Shaping an antibody Fv against a DUF4926 protein

A site built mostly from strands asks a binder to satisfy exposed backbone groups while accommodating a mixture of oily and charged side chains. The target here, a DUF4926 domain-containing protein from Cyanophyceae, presents such a surface. All structures are predictions, and every effect on binding is computed from them rather than measured.

Target sequence: MNDIKLHDIVALTENMKIPQFMTYKEIILPRGQVGTVVENYEQGKAFEVEFANKNGQTYALISLELEKLMLLHTD

Starting Fv: VH: QVQLVQSGAEVKKPGASVKVSCKGSGYTFTDFYMHWVRQAPGQRLEWIGEIDPEDGETKYNQKFKGRVTLTVDISASTAYMELSSLRSEDTAVYYCARNEKQSPIAIWGQGTLVTVSS VL: DVVMTQSPLSLPVTPGEPASISCRSSQSLKLDGLNQSLNWYLQKPGQSPQLLIYGAFKRASGVPDRFSGSGSGTDFTLKISRVEAEDVGVYYCMQHYETPFTFGQGTKVEIK

Predicted complex (target, then binder):
């Protein structure tokens, strides 16, 4: 049972075409890209996930269904 | 507190130019794109363009291409929109609007009325 | 350009009653996941527009929970569960899927 919650570390289960942070240009995040859950919706069925570079600068902040995520690390 | 404060109302004749300023405060000016949007009396909102204040890169609505120039002065935390070859149809309220982290065009200035009349 | 079409264009309401506003785009605004390039704004009389809903369903900071957004792809709805007097004004949808960003015609909500 994969209970994803706020602040969990997750990976994408598939490639995602999504808006780049701030510019809203279309970019592709690859399968396996790692992000952090920063909000949940619909009682854990959907999440807002932040993707940041090594310097902590957000480059994507996107909404995803539970089945698009794999739990890597509970914080 | 994030604020966008625009320059005052302008009255112009056809063929002239207008330059509207938008001063941002309460945030790091270069972190967020700035947009310009106008609304003619009784009309829908109309997107003019956007500028990345970090490098000055712009994108314009093709309807205004050739007549509009967006610029920034980073040291003054101020964005500018200049519209040239004014026509009576350009009479409108002009807004600057800033992105938020989660949404474009989220925080709006108070608007600047530009009136073009003979 | 993506054409945004709202209905109704005028919506007289009784305080305390629900209200619903439709917005249709000429092409899909959906990206992968739950990401949709659709915002809702309210322009109160004499004021600048204010963001109500972004991403089709997410409430902006400070927006009361009586406002909700729904829809996907080309068909979107803004609902007000119980209209209050302060909710009067013109409601606009906006797409930001591609430039130029475009707005609907507006829906004027007023107390009858």

Numbering runs sequentially along each chain. Antibody residues are marked heavy-chain or light-chain, and all others belong to the target. Each step mutates the incumbent, the best design so far, and is compared with it.

The first step is heavy-chain Y33→F in CDR-H1, where the tyrosine rests against target T23. Predicted binding is about the same, and the incumbent stays. Phenylalanine keeps the contact, suggesting that the hydroxyl adds little, while heavy-chain N99 gains a hydrogen bond to Y24.

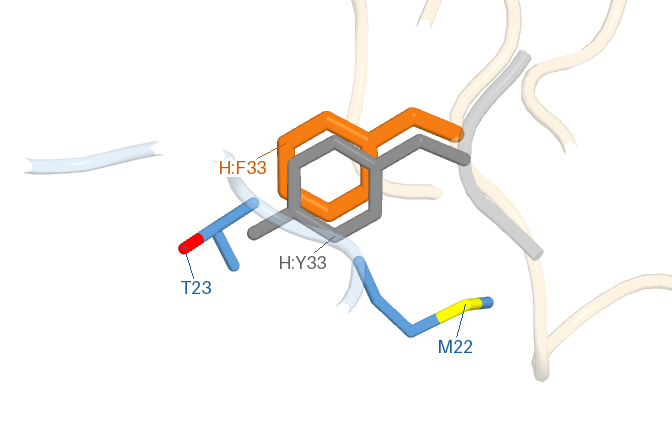
Heavy-chain Y33→F, with the old side chain gray, the new one orange, and target M22 and T23 blue. Throughout, dashed lines are the polar contacts of just the one model drawn; some don't hold up in repeat predictions, and the text doesn't count them.

Light-chain N35→R alters a CDR-L1 asparagine that lies against P19, I62 and S63 and hydrogen-bonds to the S63 backbone. The calculation strongly disfavors it. No reliable pose emerges, but a long, charged side chain plausibly cannot reproduce the short amide's fit.

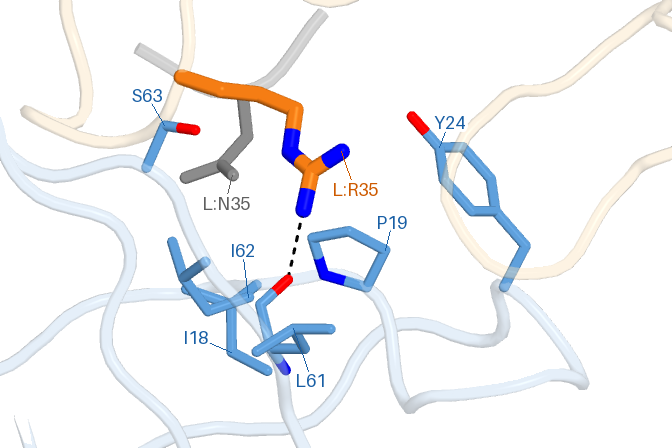
Light-chain N35→R with target P19, I62 and S63.

Next door, light-chain L34→F replaces a leucine that touches S63, L64 and E65 and pairs backbone to backbone with S63. This is predicted to diminish binding greatly. The complex cannot be modelled with confidence; perhaps a rigid ring disturbs the backbone pairing.

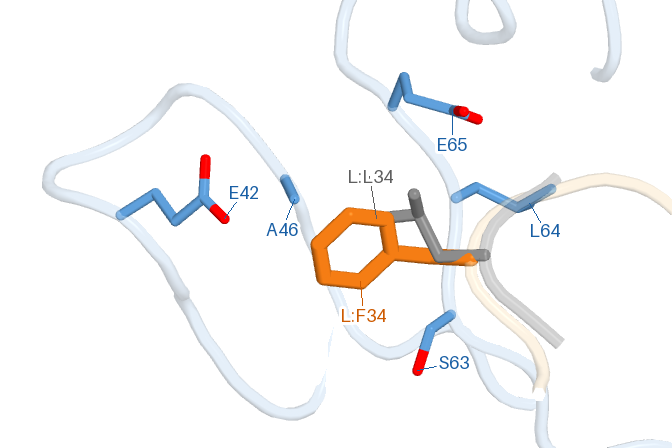
Light-chain L34→F with target S63, L64 and E65.

Light-chain L34→Y offers the same stretch, S63 to E65, a ring with a hydroxyl. It is heavily disfavored by the calculation. The pose is again uncertain, and a polar tip evidently does not rescue an aromatic residue here.

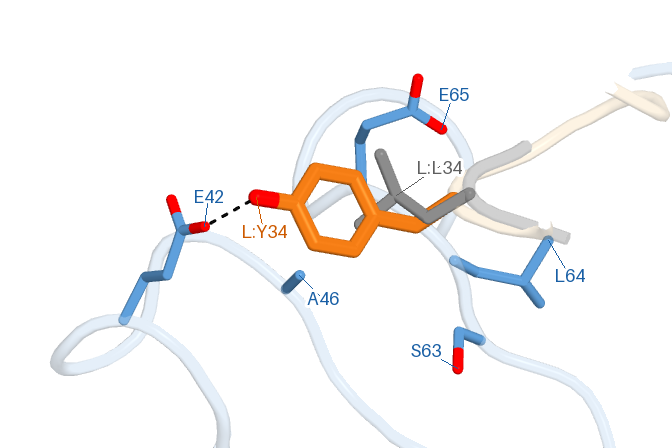
Light-chain L34→Y with target S63, L64 and E65.

In CDR-L3, light-chain H96→Y changes a histidine that only grazes target Y24. The mutation is predicted to boost binding and joins the incumbent. Tyrosine settles against Y24, probably because its larger ring spans a gap that histidine leaves open.

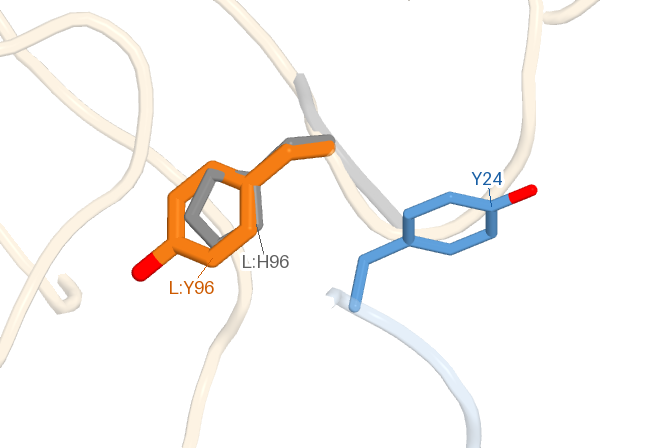
Light-chain H96→Y with target Y24.

Light-chain Y97→F removes the hydroxyl from the adjacent residue, which has only glancing contact with E26. The calculation is indifferent, so tyrosine stays. Phenylalanine is equally peripheral, which likely explains the lack of effect.

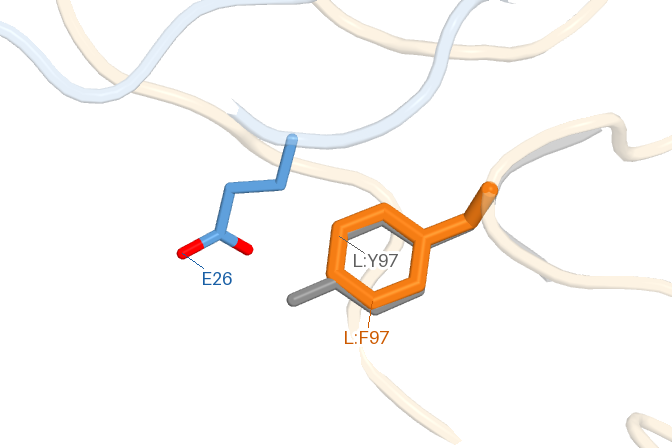
Light-chain Y97→F with target E26.

Heavy-chain Y33→F now returns on the updated incumbent, where the tyrosine just brushes T23. Predicted binding hardly moves, and the mutation is dropped. Phenylalanine meets T23 more fully, apparently to little benefit.

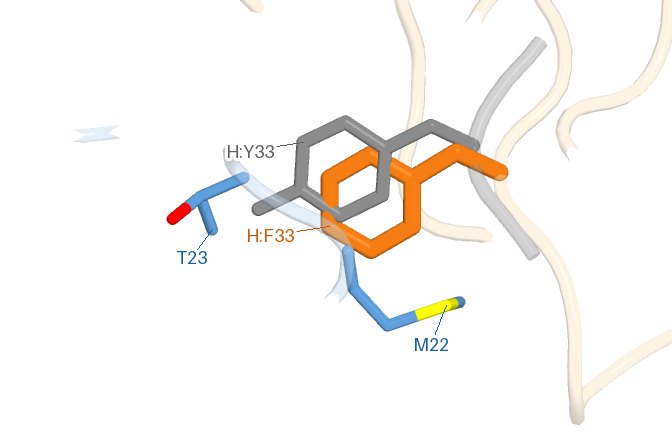
Heavy-chain Y33→F with target M22 and T23.

In CDR-H3, heavy-chain K101→L exchanges a lysine lying against F21 for a branched hydrocarbon. The calculation disfavors the exchange. Leucine touches both F21 and M22, but light-chain L31 loses contact with E26 and light-chain N35 its packing against S63. Extra hydrophobic contact seems a poor substitute for lysine's reach or charge.

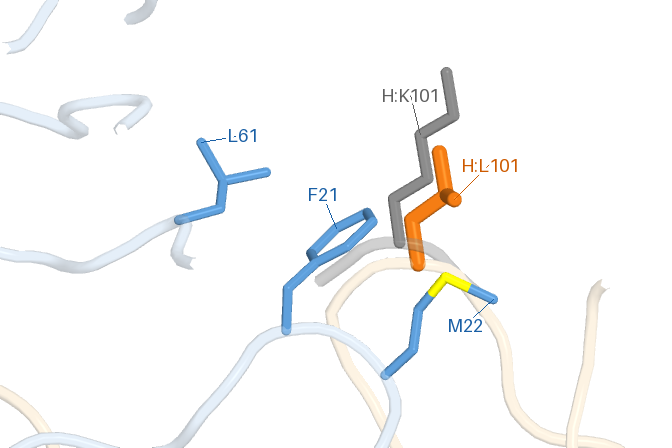
Heavy-chain K101→L with target F21, M22 and L61.

Light-chain K58→F, in CDR-L2, replaces a lysine that touches Y41, forms a salt bridge with E48 and hydrogen-bonds to S63. Predicted binding is essentially unchanged, and lysine is retained. Phenylalanine simply leans on S63, while heavy-chain K101 gains contact with L61 and light-chain N35 loses P19 and I62. These shifts do not readily explain the tie, though the salt bridge appears dispensable.

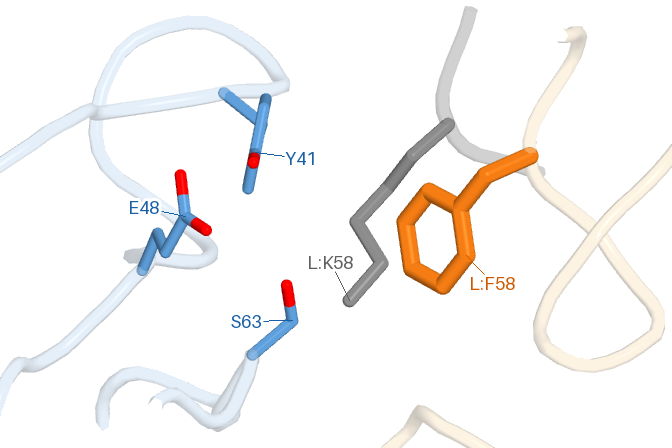
Light-chain K58→F with target Y41, E48 and S63.

Light-chain L34→V shortens the leucine that runs along S63, L64 and E65. A large loss of binding is predicted, with no dependable pose. Valine branches close to the backbone and may lack the necessary reach, so excess bulk cannot be the only hazard at this position.

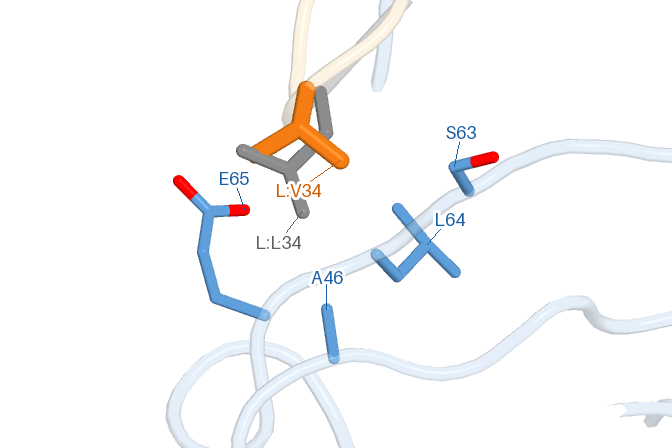
Light-chain L34→V with target S63, L64 and E65.

Light-chain N35→Y puts a ring in place of the amide that contacts P19, I62 and S63. The calculation disfavors it. Tyrosine keeps only P19, giving up the hydrogen bond to the S63 backbone, and light-chain L31 loses K17 and E26. Together with the arginine result, this suggests a space suited to a compact polar group.

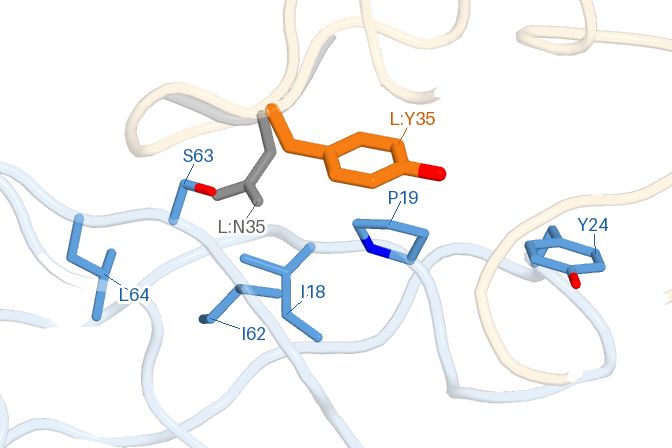
Light-chain N35→Y with target P19, I62 and S63.

Heavy-chain N99→L changes a CDR-H3 asparagine that, in this incumbent, scarcely reaches M22. The mutation is predicted to diminish binding. Yet leucine lies against M22, and heavy-chain Q102 gains a hydrogen bond to the L61 backbone, so the contacts leave the result unexplained.

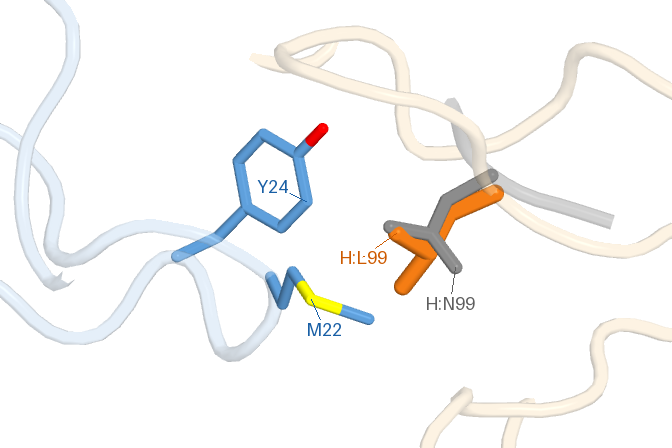
Heavy-chain N99→L with target M22 and Y24.

Light-chain L34→R brings a flexible cation to the leucine's place beside S63, L64 and E65. It is disfavored by the calculation, though less severely than the other replacements here. Arginine preserves the backbone pairing, touches A46, S63 and E65, and forms a salt bridge with E42, but it loses L64, and light-chain N35 packs less well with S63. Leucine's shape seems to count for more than an added charge pair.

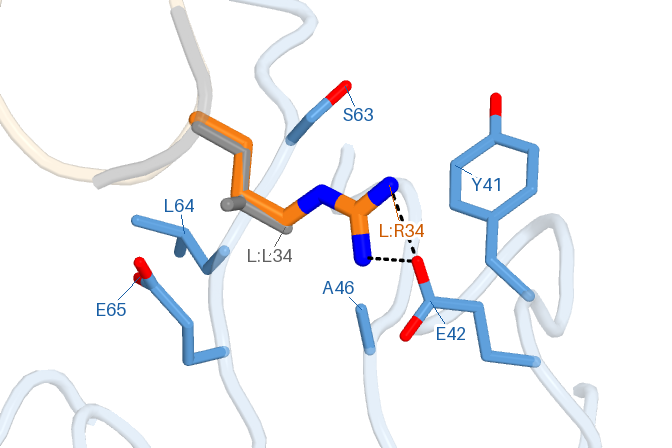
Light-chain L34→R with target E42, A46, S63, L64 and E65.

Light-chain L31→Y enlarges a CDR-L1 residue that sits against K17, I18, P19 and E26. The calculation favors this mutation, and it is carried forward. Tyrosine keeps those contacts and adds a hydrogen bond to the Y24 backbone, so the gain probably comes from a polar anchor acquired without sacrificing packing.

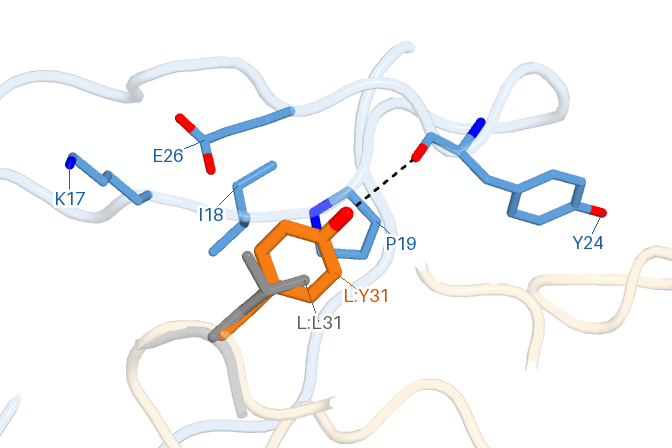
Light-chain L31→Y with target K17, I18, P19, Y24 and E26.

Light-chain D32→N neutralizes the neighboring aspartate, which touches M16 and K17 and hydrogen-bonds to the K17 backbone through both main chain and side chain. Predicted binding diminishes sharply. Asparagine retains all these interactions, and a like-charge approach between heavy-chain K59 and target K25 even disappears. The contacts do not account for the penalty, although the negative charge may help to attract the target or organize the loop.

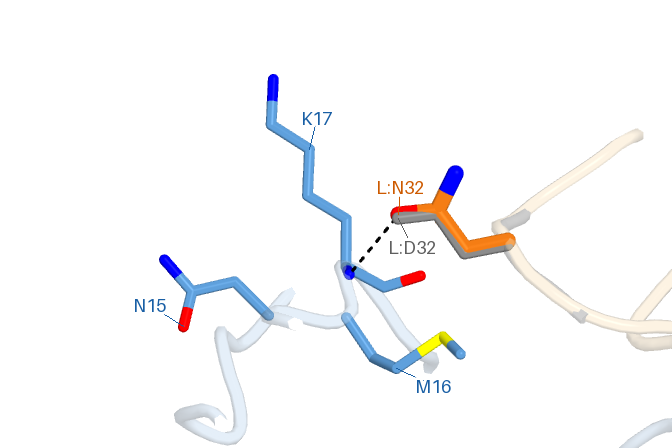
Light-chain D32→N with target N15, M16 and K17.

Heavy-chain K101→R changes the cationic group of a lysine that now rests on L61. It is predicted to boost binding and enters the incumbent. Arginine lies against F21 and forms a salt bridge with E50. Since leucine also touches F21 yet fares worse, reaching the acid is the likelier source of the gain.

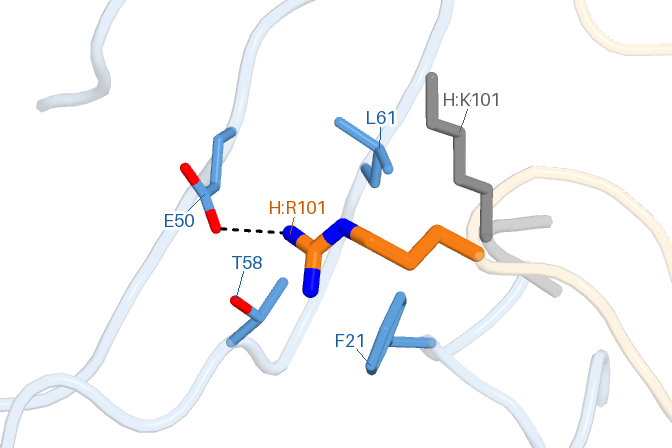
Heavy-chain K101→R with target F21, E50 and L61.

Heavy-chain N99→Q lengthens an asparagine that now contacts M22 and hydrogen-bonds to its backbone. The calculation disfavors the longer amide. Glutamine keeps these interactions and adds a hydrogen bond to Y24, but heavy-chain Y33 loses M22 and T23, and heavy-chain S103 loses its backbone hydrogen bond to Y24. With leucine also disfavored, the position seems to need both small size and polarity.

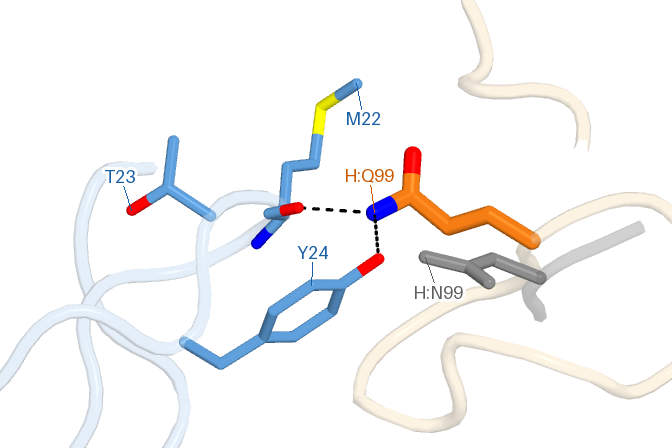
Heavy-chain N99→Q with target M22, T23 and Y24.

The best design overall carries light-chain H96→Y + light-chain L31→Y + heavy-chain K101→R and is predicted to bind far better than the starting Fv.

Final Fv: VH: QVQLVQSGAEVKKPGASVKVSCKGSGYTFTDFYMHWVRQAPGQRLEWIGEIDPEDGETKYNQKFKGRVTLTVDISASTAYMELSSLRSEDTAVYYCARNERQSPIAIWGQGTLVTVSS VL: DVVMTQSPLSLPVTPGEPASISCRSSQSLKYDGLNQSLNWYLQKPGQSPQLLIYGAFKRASGVPDRFSGSGSGTDFTLKISRVEAEDVGVYYCMQYYETPFTFGQGTKVEIK

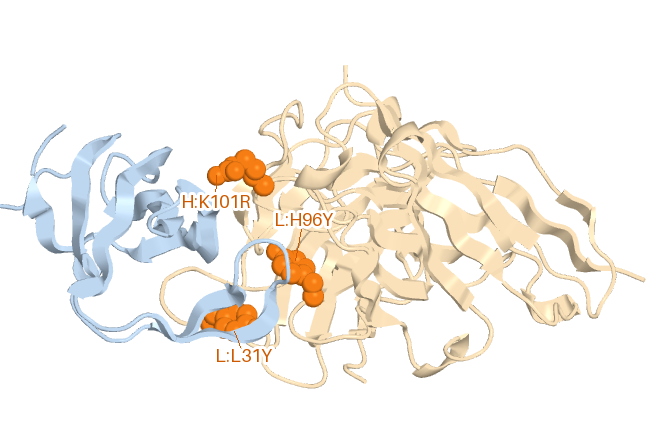
The whole final complex, with the target pale blue, the binder pale orange, and side chains that differ from the start as orange spheres.

The predictions favor a binder whose CDR-L1 grips the target backbone at K17 and S63. That calls for aspartate at light-chain 32, leucine at light-chain 34 and a compact asparagine at light-chain 35. Around target Y24 they favor tyrosines, with light-chain Y31 bonding to its backbone and light-chain Y96 packing against it. In CDR-H3 they prefer a short amide at heavy-chain 99 beside M22, and an arginine at heavy-chain 101 that spans F21 and E50.

Heavy-chain 33 and light-chain 58 and 97 accept phenylalanine without predicted gain. The changes to avoid, by these calculations, are neutralizing light-chain D32, reshaping light-chain L34, enlarging light-chain N35 or heavy-chain N99, and trading the charge at heavy-chain 101 for leucine. New contacts tend to be favored when they leave the surrounding packing and backbone hydrogen bonds intact.